The target is the ferredoxin subunit of a non-heme iron oxygenase from Ottowia, and the binder is a nanobody. Every structure here is computed, and every outcome reflects how a model rates the predicted interface, not a measurement.

Target sequence: MNDWIAVATEGELFEGAAIAVTPIDDEIAIYKTEAGEVFATDNICTHDGHGRLCDGWLEGYEIECPLHQGRFDIRSGEATLAPCSDAIRSYAAKIEDGRVWLRLVD

Starting nanobody: QVQLQESGGGLVQPGGSLRLSCAASGRIFSILAMSWFRQAPGKEREFVAVAFSRGGITFYADSVQGRFTVSRDDAKNTVYLQMNSLKPEDTAVYYCAIIERGPSGRLKLYWGQGTQVTVSS

Structure prediction before any mutation:
Amino acid sequence: MNDWIAVATEGELFEGAAIAVTPIDDEIAIYKTEAGEVFATDNICTHDGHGRLCDGWLEGYEIECPLHQGRFDIRSGEATLAPCSDAIRSYAAKIEDGRVWLRLVD
Amino acid sequence: QVQLQESGGGLVQPGGSLRLSCAASGRIFSILAMSWFRQAPGKEREFVAVAFSRGGITFYADSVQGRFTVSRDDAKNTVYLQMNSLKPEDTAVYYCAIIERGPSGRLKLYWGQGTQVTVSS
């Protein structure tokens, strides 16, 4: 079932970087890898409840929270480095036709 | 549960206009997005437009940009699709979909039954 919803334009998102979108109440981080792959997770770090992952450091498939340097896998939302231990939600994401698309509900 | 009821579909000549409506009813906690999709015969369902509750943000498929306008009446839990300058290529079943945050915080997606729009001479 196709339920992809546009949430941003491609020009807002650069390789090796992330942006936050807030089409819903929660902030969602959208990441673009150096290779141009796109991923999405909740934007607020689960360790501290304050760190914005879009402001952190993206290396490969890991995003480092800027406050306490815990890490998550951007593909799955799993915590990969302490102090982060609780996963964050991940979302299917893609770039197509100059737009960033999300599937907000599985 | 949430139920969606679409209306406003029908037969219209090329260049004409239609306005679709979709009302949500039932147990509704927080509607975060109200959207339109369409499915033409033999094609996959495709995105048409979305109206997010936050900030009045809207997005449109390229094929309808400038011709269709999505809007919401939040007091009635209703989304509209104003379709102008209709083309035969717009012929499809149009589906309303909403994203709701339930009491547990989990997002839920609901679909309407669809309304037929036919653009033909």
């Amino acid at each position: 079932m196709n339920d992809w919803i546009a949430v941003a334009t491609e020009g807002e998102l650069f390789e090796g970087a992330a942006i936050a979108v807030t089409p819903i109440d929660d902030e969602i981080a959208i990441y673009k890898t150096e290779a141009g792959e796109v991923f999405a997770t909740d934007n607020i770090c689960t360790h501290d409840g304050h760190g914005r992952l879009c402001d952190g450091w993206l290396e490969g498939y890991e995003i480092e929270c800027p406050l306490h340097q815990g890490r998550f896998d951007i593909r799955s939302g799993e915590a990969t480095l302490a102090p982060c231990s609780d996963a964050i939600r991940s979302y299917a994401a893609k770039i197509e036709d100059g737009r960033v698309w999300l599937r907000l509900v599985d | 549960q949430v139920q969606l009821q679409e209306s406003g579909g029908g037969l219209v000549q090329p260049g004409g206009s239609l306005r679709l409506s979709c009302a949500a009813s039932g147990r509704i906690f927080s509607i975060l997005a109200m959207s339109w999709f369409r499915q033409a015969p033999g094609k996959e369902r495709e995105f048409v437009a979305v109206a997010f509750s936050r900030g009045g943000i809207t997005f449109y498929a390229d094929s309808v940009q400038g011709r269709f306008t999505v809007s919401r009446d939040d007091a009635k839990n209703t989304v509209y699709l104003q379709m102008n300058s209709l083309k035969p290529e717009d012929t499809a079943v149009y589906y309303c979909a909403i994203i709701e945050r339930g009491p547990s915080g989990r997002l839920k997606l609901y679909w309407g039954q669809g309304t037929q729009v036919t653009v033909s001479s």

Residues are numbered sequentially along each chain, without an antibody numbering scheme. In the starting design, the binder's F47, V50, F52 and F59 cover the target strand from I5 to A8. Binder L32 and R101 meet the target loop running from T22 to D26, while I99, L107 and L109 rest on the target's L104 and V105. Each variant is built from, and compared with, the best design so far, called the incumbent.

Would F52->M leave the nanobody binding any differently from the starting design?

Prediction: Yes, more weakly. In CDR2, F52 lies against the target's I5 and P23. With methionine, the model cannot place the binder reliably, which suggests that a flexible chain is a poor substitute for the flat ring.

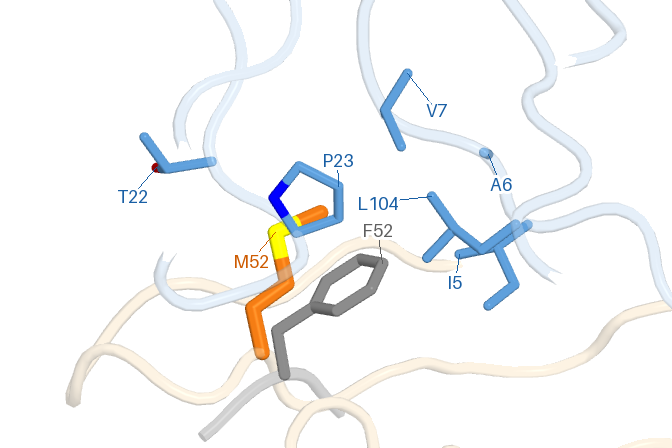
F52->M near target I5, V7 and P23, with the old side chain gray, the new one orange and target residues blue, as in all close-ups. Each close-up shows one of several predicted models, with close polar atoms joined by dashes; a bond that most other predictions lack is treated as absent in the text.

Does I57->R reduce binding to the target?

Prediction: No, it increases it greatly. The CDR2 isoleucine has no lasting contact, whereas the long, positive arginine forms a salt bridge with target E12, the likely source of the gain. Binder L107 also picks up target I24. This variant becomes the incumbent.

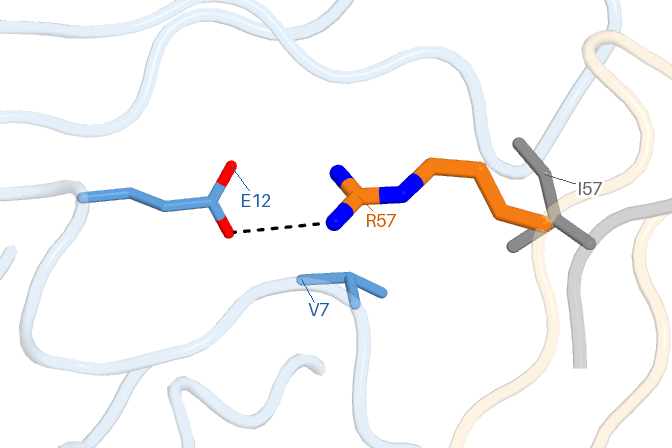
I57->R beside target V7 and E12.

Is the R54->E + R57->E + I99->L variant better, worse or tied?

Prediction: Much worse. In the incumbent, R54 hydrogen-bonds to the backbone of target D25, R57 pairs with E12, and I99 touches L104 and V105. The variant has no dependable pose. Two new negative charges facing acidic residues are plausible culprits, though no edit is tested alone.

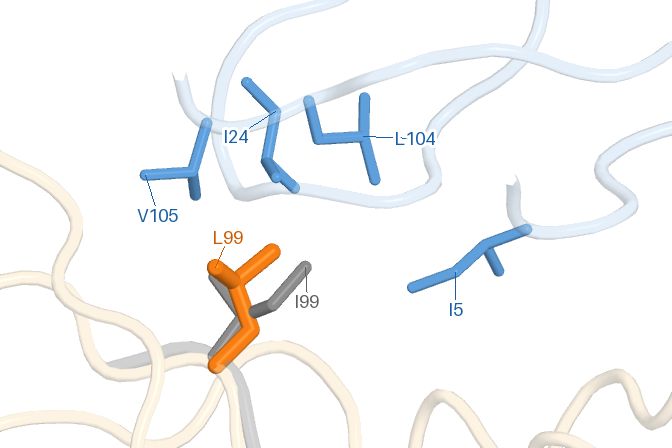
I99->L among target I5, L104 and V105, overlaid on the incumbent's pose.

Is binding diminished in the L32->Y + R101->N + L107->S variant?

Prediction: Yes, sharply. Both binder leucines lean on target I24, and R101 in CDR3 forms salt bridges with D25 and D26. The edits add bulk at 32, remove the charge at 101 and shrink a hydrophobic side chain at 107. Any of these could matter, and the uncertain pose cannot separate them.

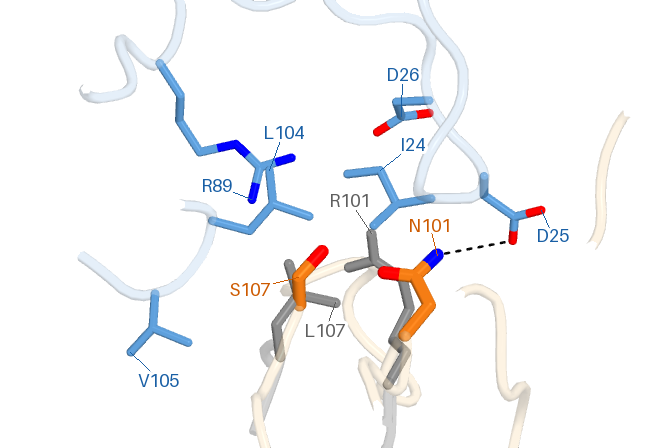
L107->S and R101->N near target I24, D25 and D26.

If the F52->L + F59->S variant were made, would it lose grip on the target?

Prediction: Yes, its grip would loosen considerably. Binder F52 covers target I5, V7 and P23, and F59 lies along A6, V7 and A8. No convincing placement emerges without the two rings, probably because leucine and serine cover too little of this nonpolar surface.

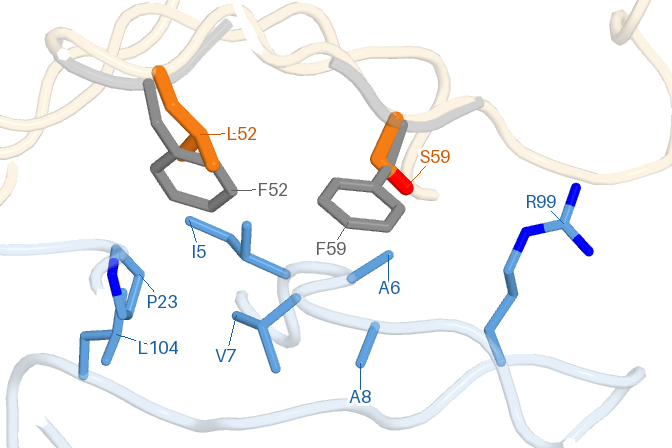
F52->L and F59->S along target I5 to A8 and P23, overlaid on the incumbent's pose.

Would R101->V leave the nanobody binding any differently from the incumbent?

Prediction: Yes, far more weakly. Short, neutral valine gives up the salt bridges to target D25 and D26 and finds no stable partner. Binder R54 also loses its hydrogen bond to the D25 backbone. This lone edit suggests that arginine helps secure the acidic loop.

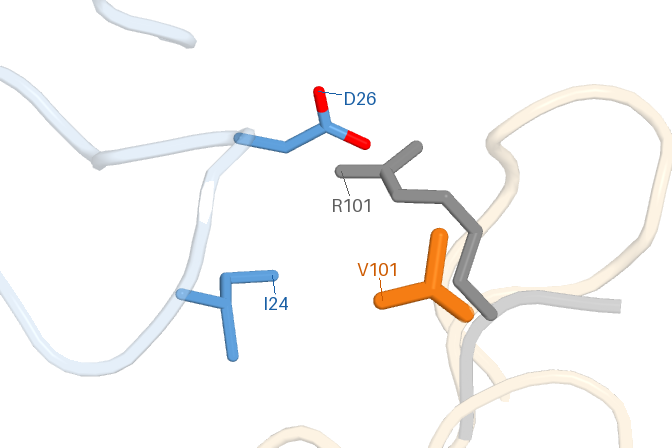
R101->V near target I24 and D26, with the incumbent overlaid on the variant's pose.

Does F52->I + F59->S + R101->D reduce binding?

Prediction: Yes, it reduces it severely. Both rings over the target strand are gone, and a negative aspartate replaces the arginine that pairs with target D25 and D26. The model settles on no trustworthy pose, so lost packing and charge repulsion remain inferences.

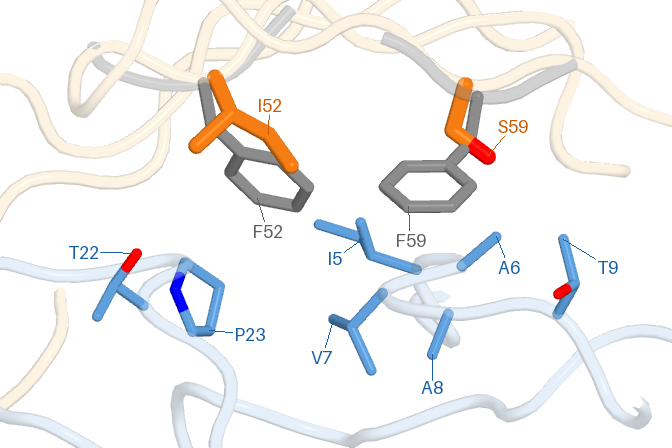
F52->I and F59->S by target I5 to A8 and P23, overlaid on the incumbent's pose.

Which tag fits L32->A + P103->E: better, worse or tie?

Prediction: Better, by a wide margin. In CDR1, leucine touches target I24 and D25, while alanine keeps only I24. Its neighbor A33 now meets target P23 and makes a backbone-to-backbone hydrogen bond with it, and F52 trades I5 for T22.

The smaller side chain may let the backbones approach. Position 103 has no steady contact before or after, but an indirect contribution cannot be excluded. Both edits enter the incumbent.

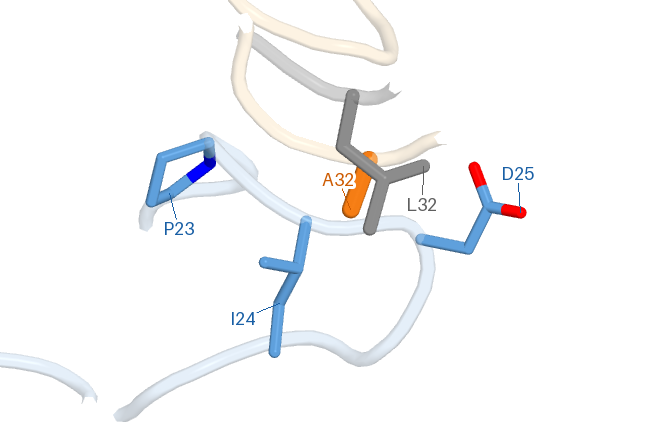
L32->A beside target P23, I24 and D25.

Is binding diminished in the A32->L + I99->F + E103->S variant?

Prediction: No, it is about the same. Phenylalanine at 99 extends the contact from target L104 to I5 and V105, leucine at 32 regains D25, and position 103 stays unengaged. Elsewhere, binder R101 regains its D25 salt bridge, while V50 loses target I5 and S53 loses a hydrogen bond to D25. Gains and losses may cancel, and the incumbent stays.

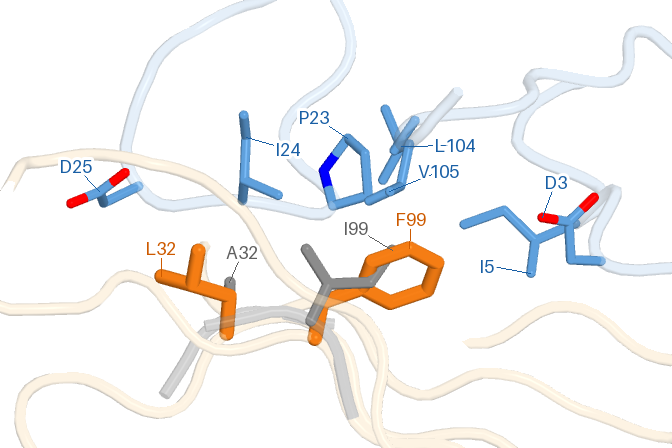
I99->F and A32->L with target I5, I24, D25, L104 and V105.

Would the F52->Y + F59->W + R101->K variant lose grip on the target?

Prediction: Yes, its grip would loosen a great deal. The edits look conservative: Y52 adds a hydrogen bond to the backbone of target V7, W59 extends to T9, and K101 keeps the D26 salt bridge. However, binder A33 loses its packing on target P23, F37 loses I5, and R54 loses a hydrogen bond to T22. Larger rings may disturb the surrounding fit.

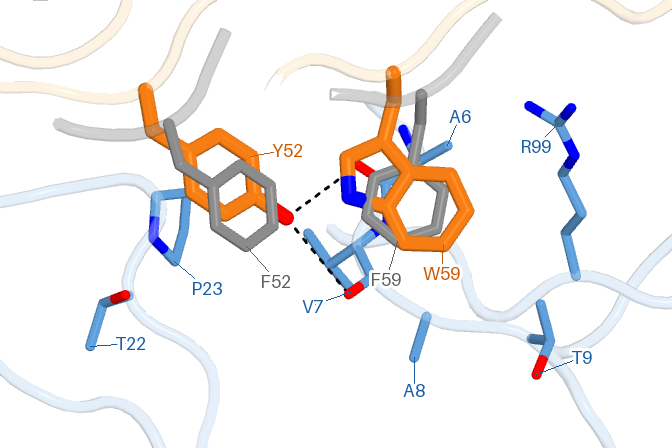
F59->W and F52->Y near target A6 to T9, T22 and P23.

Would F52->Y alone make any difference to binding?

Prediction: Yes, it would be much weaker. Tyrosine hydrogen-bonds to the backbone of target A6 and touches I5 in place of T22. Binder A33 loses both its packing and its hydrogen bond with P23, and F37 leaves I5. Accommodating one extra hydroxyl seems to cost more than its hydrogen bond returns.

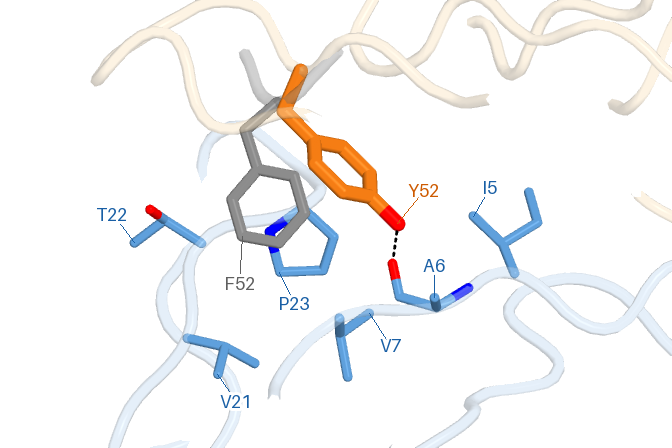
F52->Y among target I5, A6, V7, T22 and P23.

Does A32->T reduce binding?

Prediction: Yes, it reduces it. Threonine still touches target I24, but binder A33 loses its hold on P23, and F52 swaps T22 for I5 and A6. Branching close to the backbone may hinder the fit. Size alone is an incomplete explanation, since leucine appears here in a variant that ties.

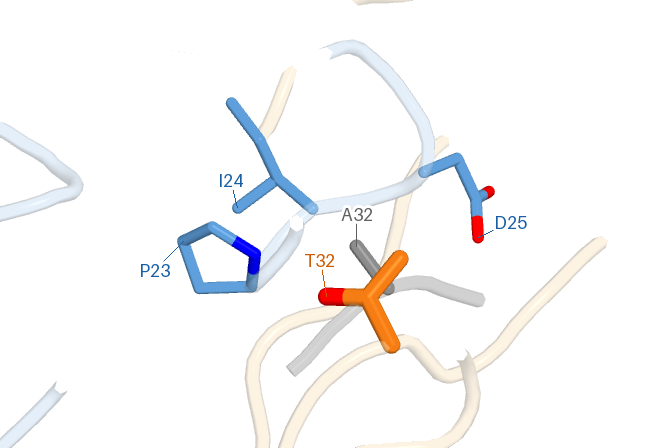
A32->T next to target P23, I24 and D25.

How should F52->Y + G105->L + R106->Y be tagged: better, worse or tie?

Prediction: Far worse. Y52 again bonds to the backbone of target A6, and binder A33 again parts from P23. In CDR3, L105 loses glycine's backbone hydrogen bond to target R89, which Y106 only grazes. F52->Y is costly by itself, so the effect of the other two edits is unclear.

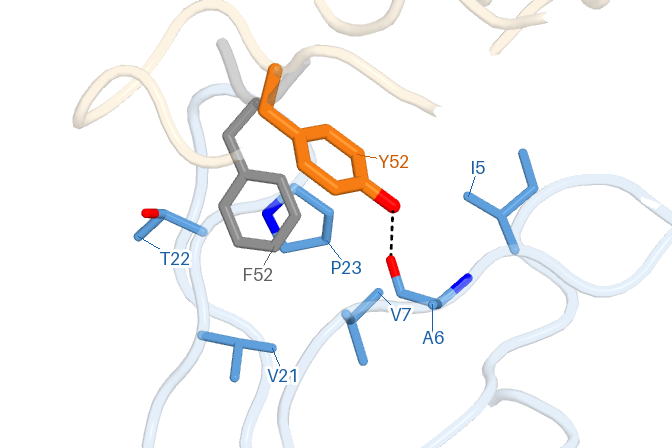
F52->Y with target I5, A6, V7 and P23.

Is binding diminished in the F52->R + R57->K + I99->L variant?

Prediction: Yes, heavily, and the pose is uncertain. Arginine at 52 puts a charge where the ring meets target V7, T22 and P23, which seems the likeliest problem. Lysine at 57 keeps the charge suited to target E12 with less reach, and leucine at 99 reshapes the side chain against L104. Neither is tested separately.

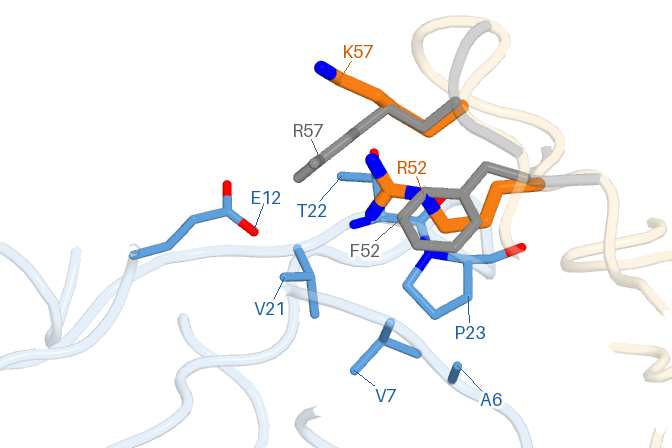
F52->R and R57->K near target V7, E12 and P23, overlaid on the incumbent's pose.

If I31->P + F59->V + I99->R were made, would the binder lose grip?

Prediction: Yes, its grip would loosen drastically. Binder I31 only brushes target D25, but proline could constrain CDR1. Valine offers less surface to target A6 through A8, and arginine brings a charge to nonpolar L104. With no reliable pose, the blame cannot be divided.

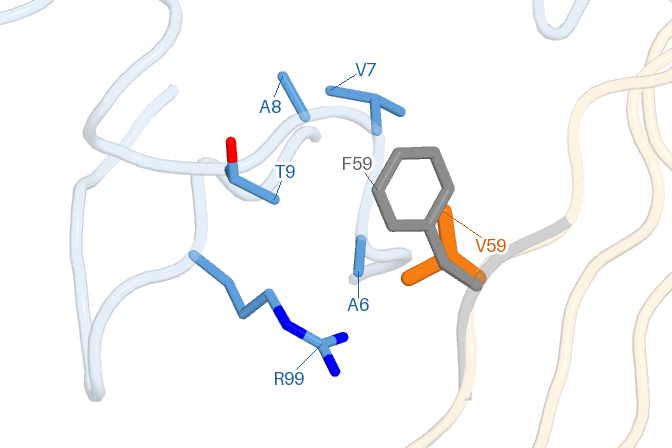
F59->V along target A6, V7 and A8, overlaid on the incumbent's pose.

Would I99->F + E100->L + K108->S leave the nanobody binding any differently from the incumbent?

Prediction: Yes, more strongly. Where isoleucine touches only target L104, phenylalanine spans I5, L104 and V105, and binder L107 also gains V105. Position 100 stays off the interface, and 108 only skims V105 with either side chain. Fuller hydrophobic packing is a reasonable explanation, although I99->F is never tested alone. All three edits are kept.

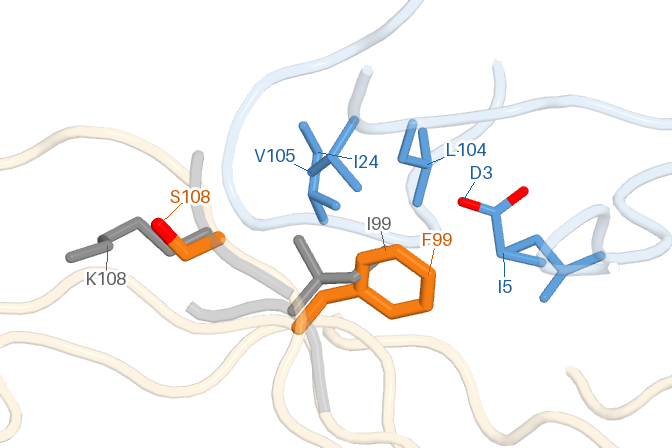
I99->F and K108->S near target I5, L104 and V105.

This variant is the best overall, with a confidently modelled interface and predicted binding far above the start. It carries L32->A + I57->R + I99->F + E100->L + P103->E + K108->S.

Final nanobody: QVQLQESGGGLVQPGGSLRLSCAASGRIFSIAAMSWFRQAPGKEREFVAVAFSRGGRTFYADSVQGRFTVSRDDAKNTVYLQMNSLKPEDTAVYYCAIFLRGESGRLSLYWGQGTQVTVSS

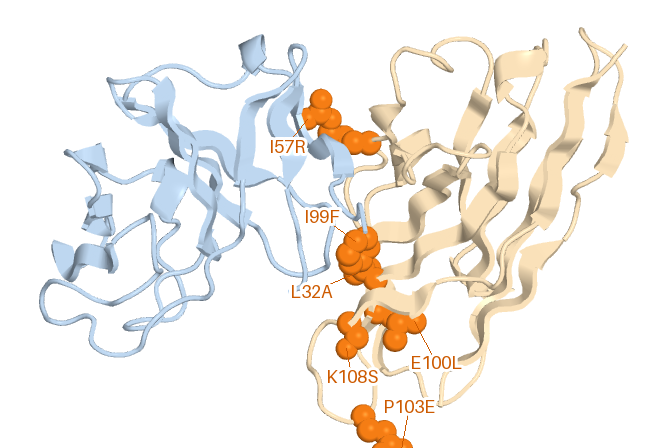
The final complex, with the target pale blue, the binder pale orange and side chains that differ from the start as orange spheres.

The predictions favor a binder that covers this target's nonpolar surface and meets its acidic edges with positive charge. They favor phenylalanine at binder 52 and 59, over the target's V7 and P23 and its A6 to A8 stretch, and more tentatively at 99, against I5, L104 and V105. Arginines at 57 and 101 suit target E12 and D26. Alanine fits well at 32, beside the backbone bond from binder A33 to target P23. Framework contacts, including F47 on target I5 and D62 with R99, persist but are untested.

The predictions disfavor methionine or tyrosine at 52, threonine at 32 and valine at 101. Shrinking F59 or placing acids opposite the target's acids also fares poorly, though only in combination with other edits. A new hydrogen bond appears to be a poor trade when it disrupts the backbone fit at target P23.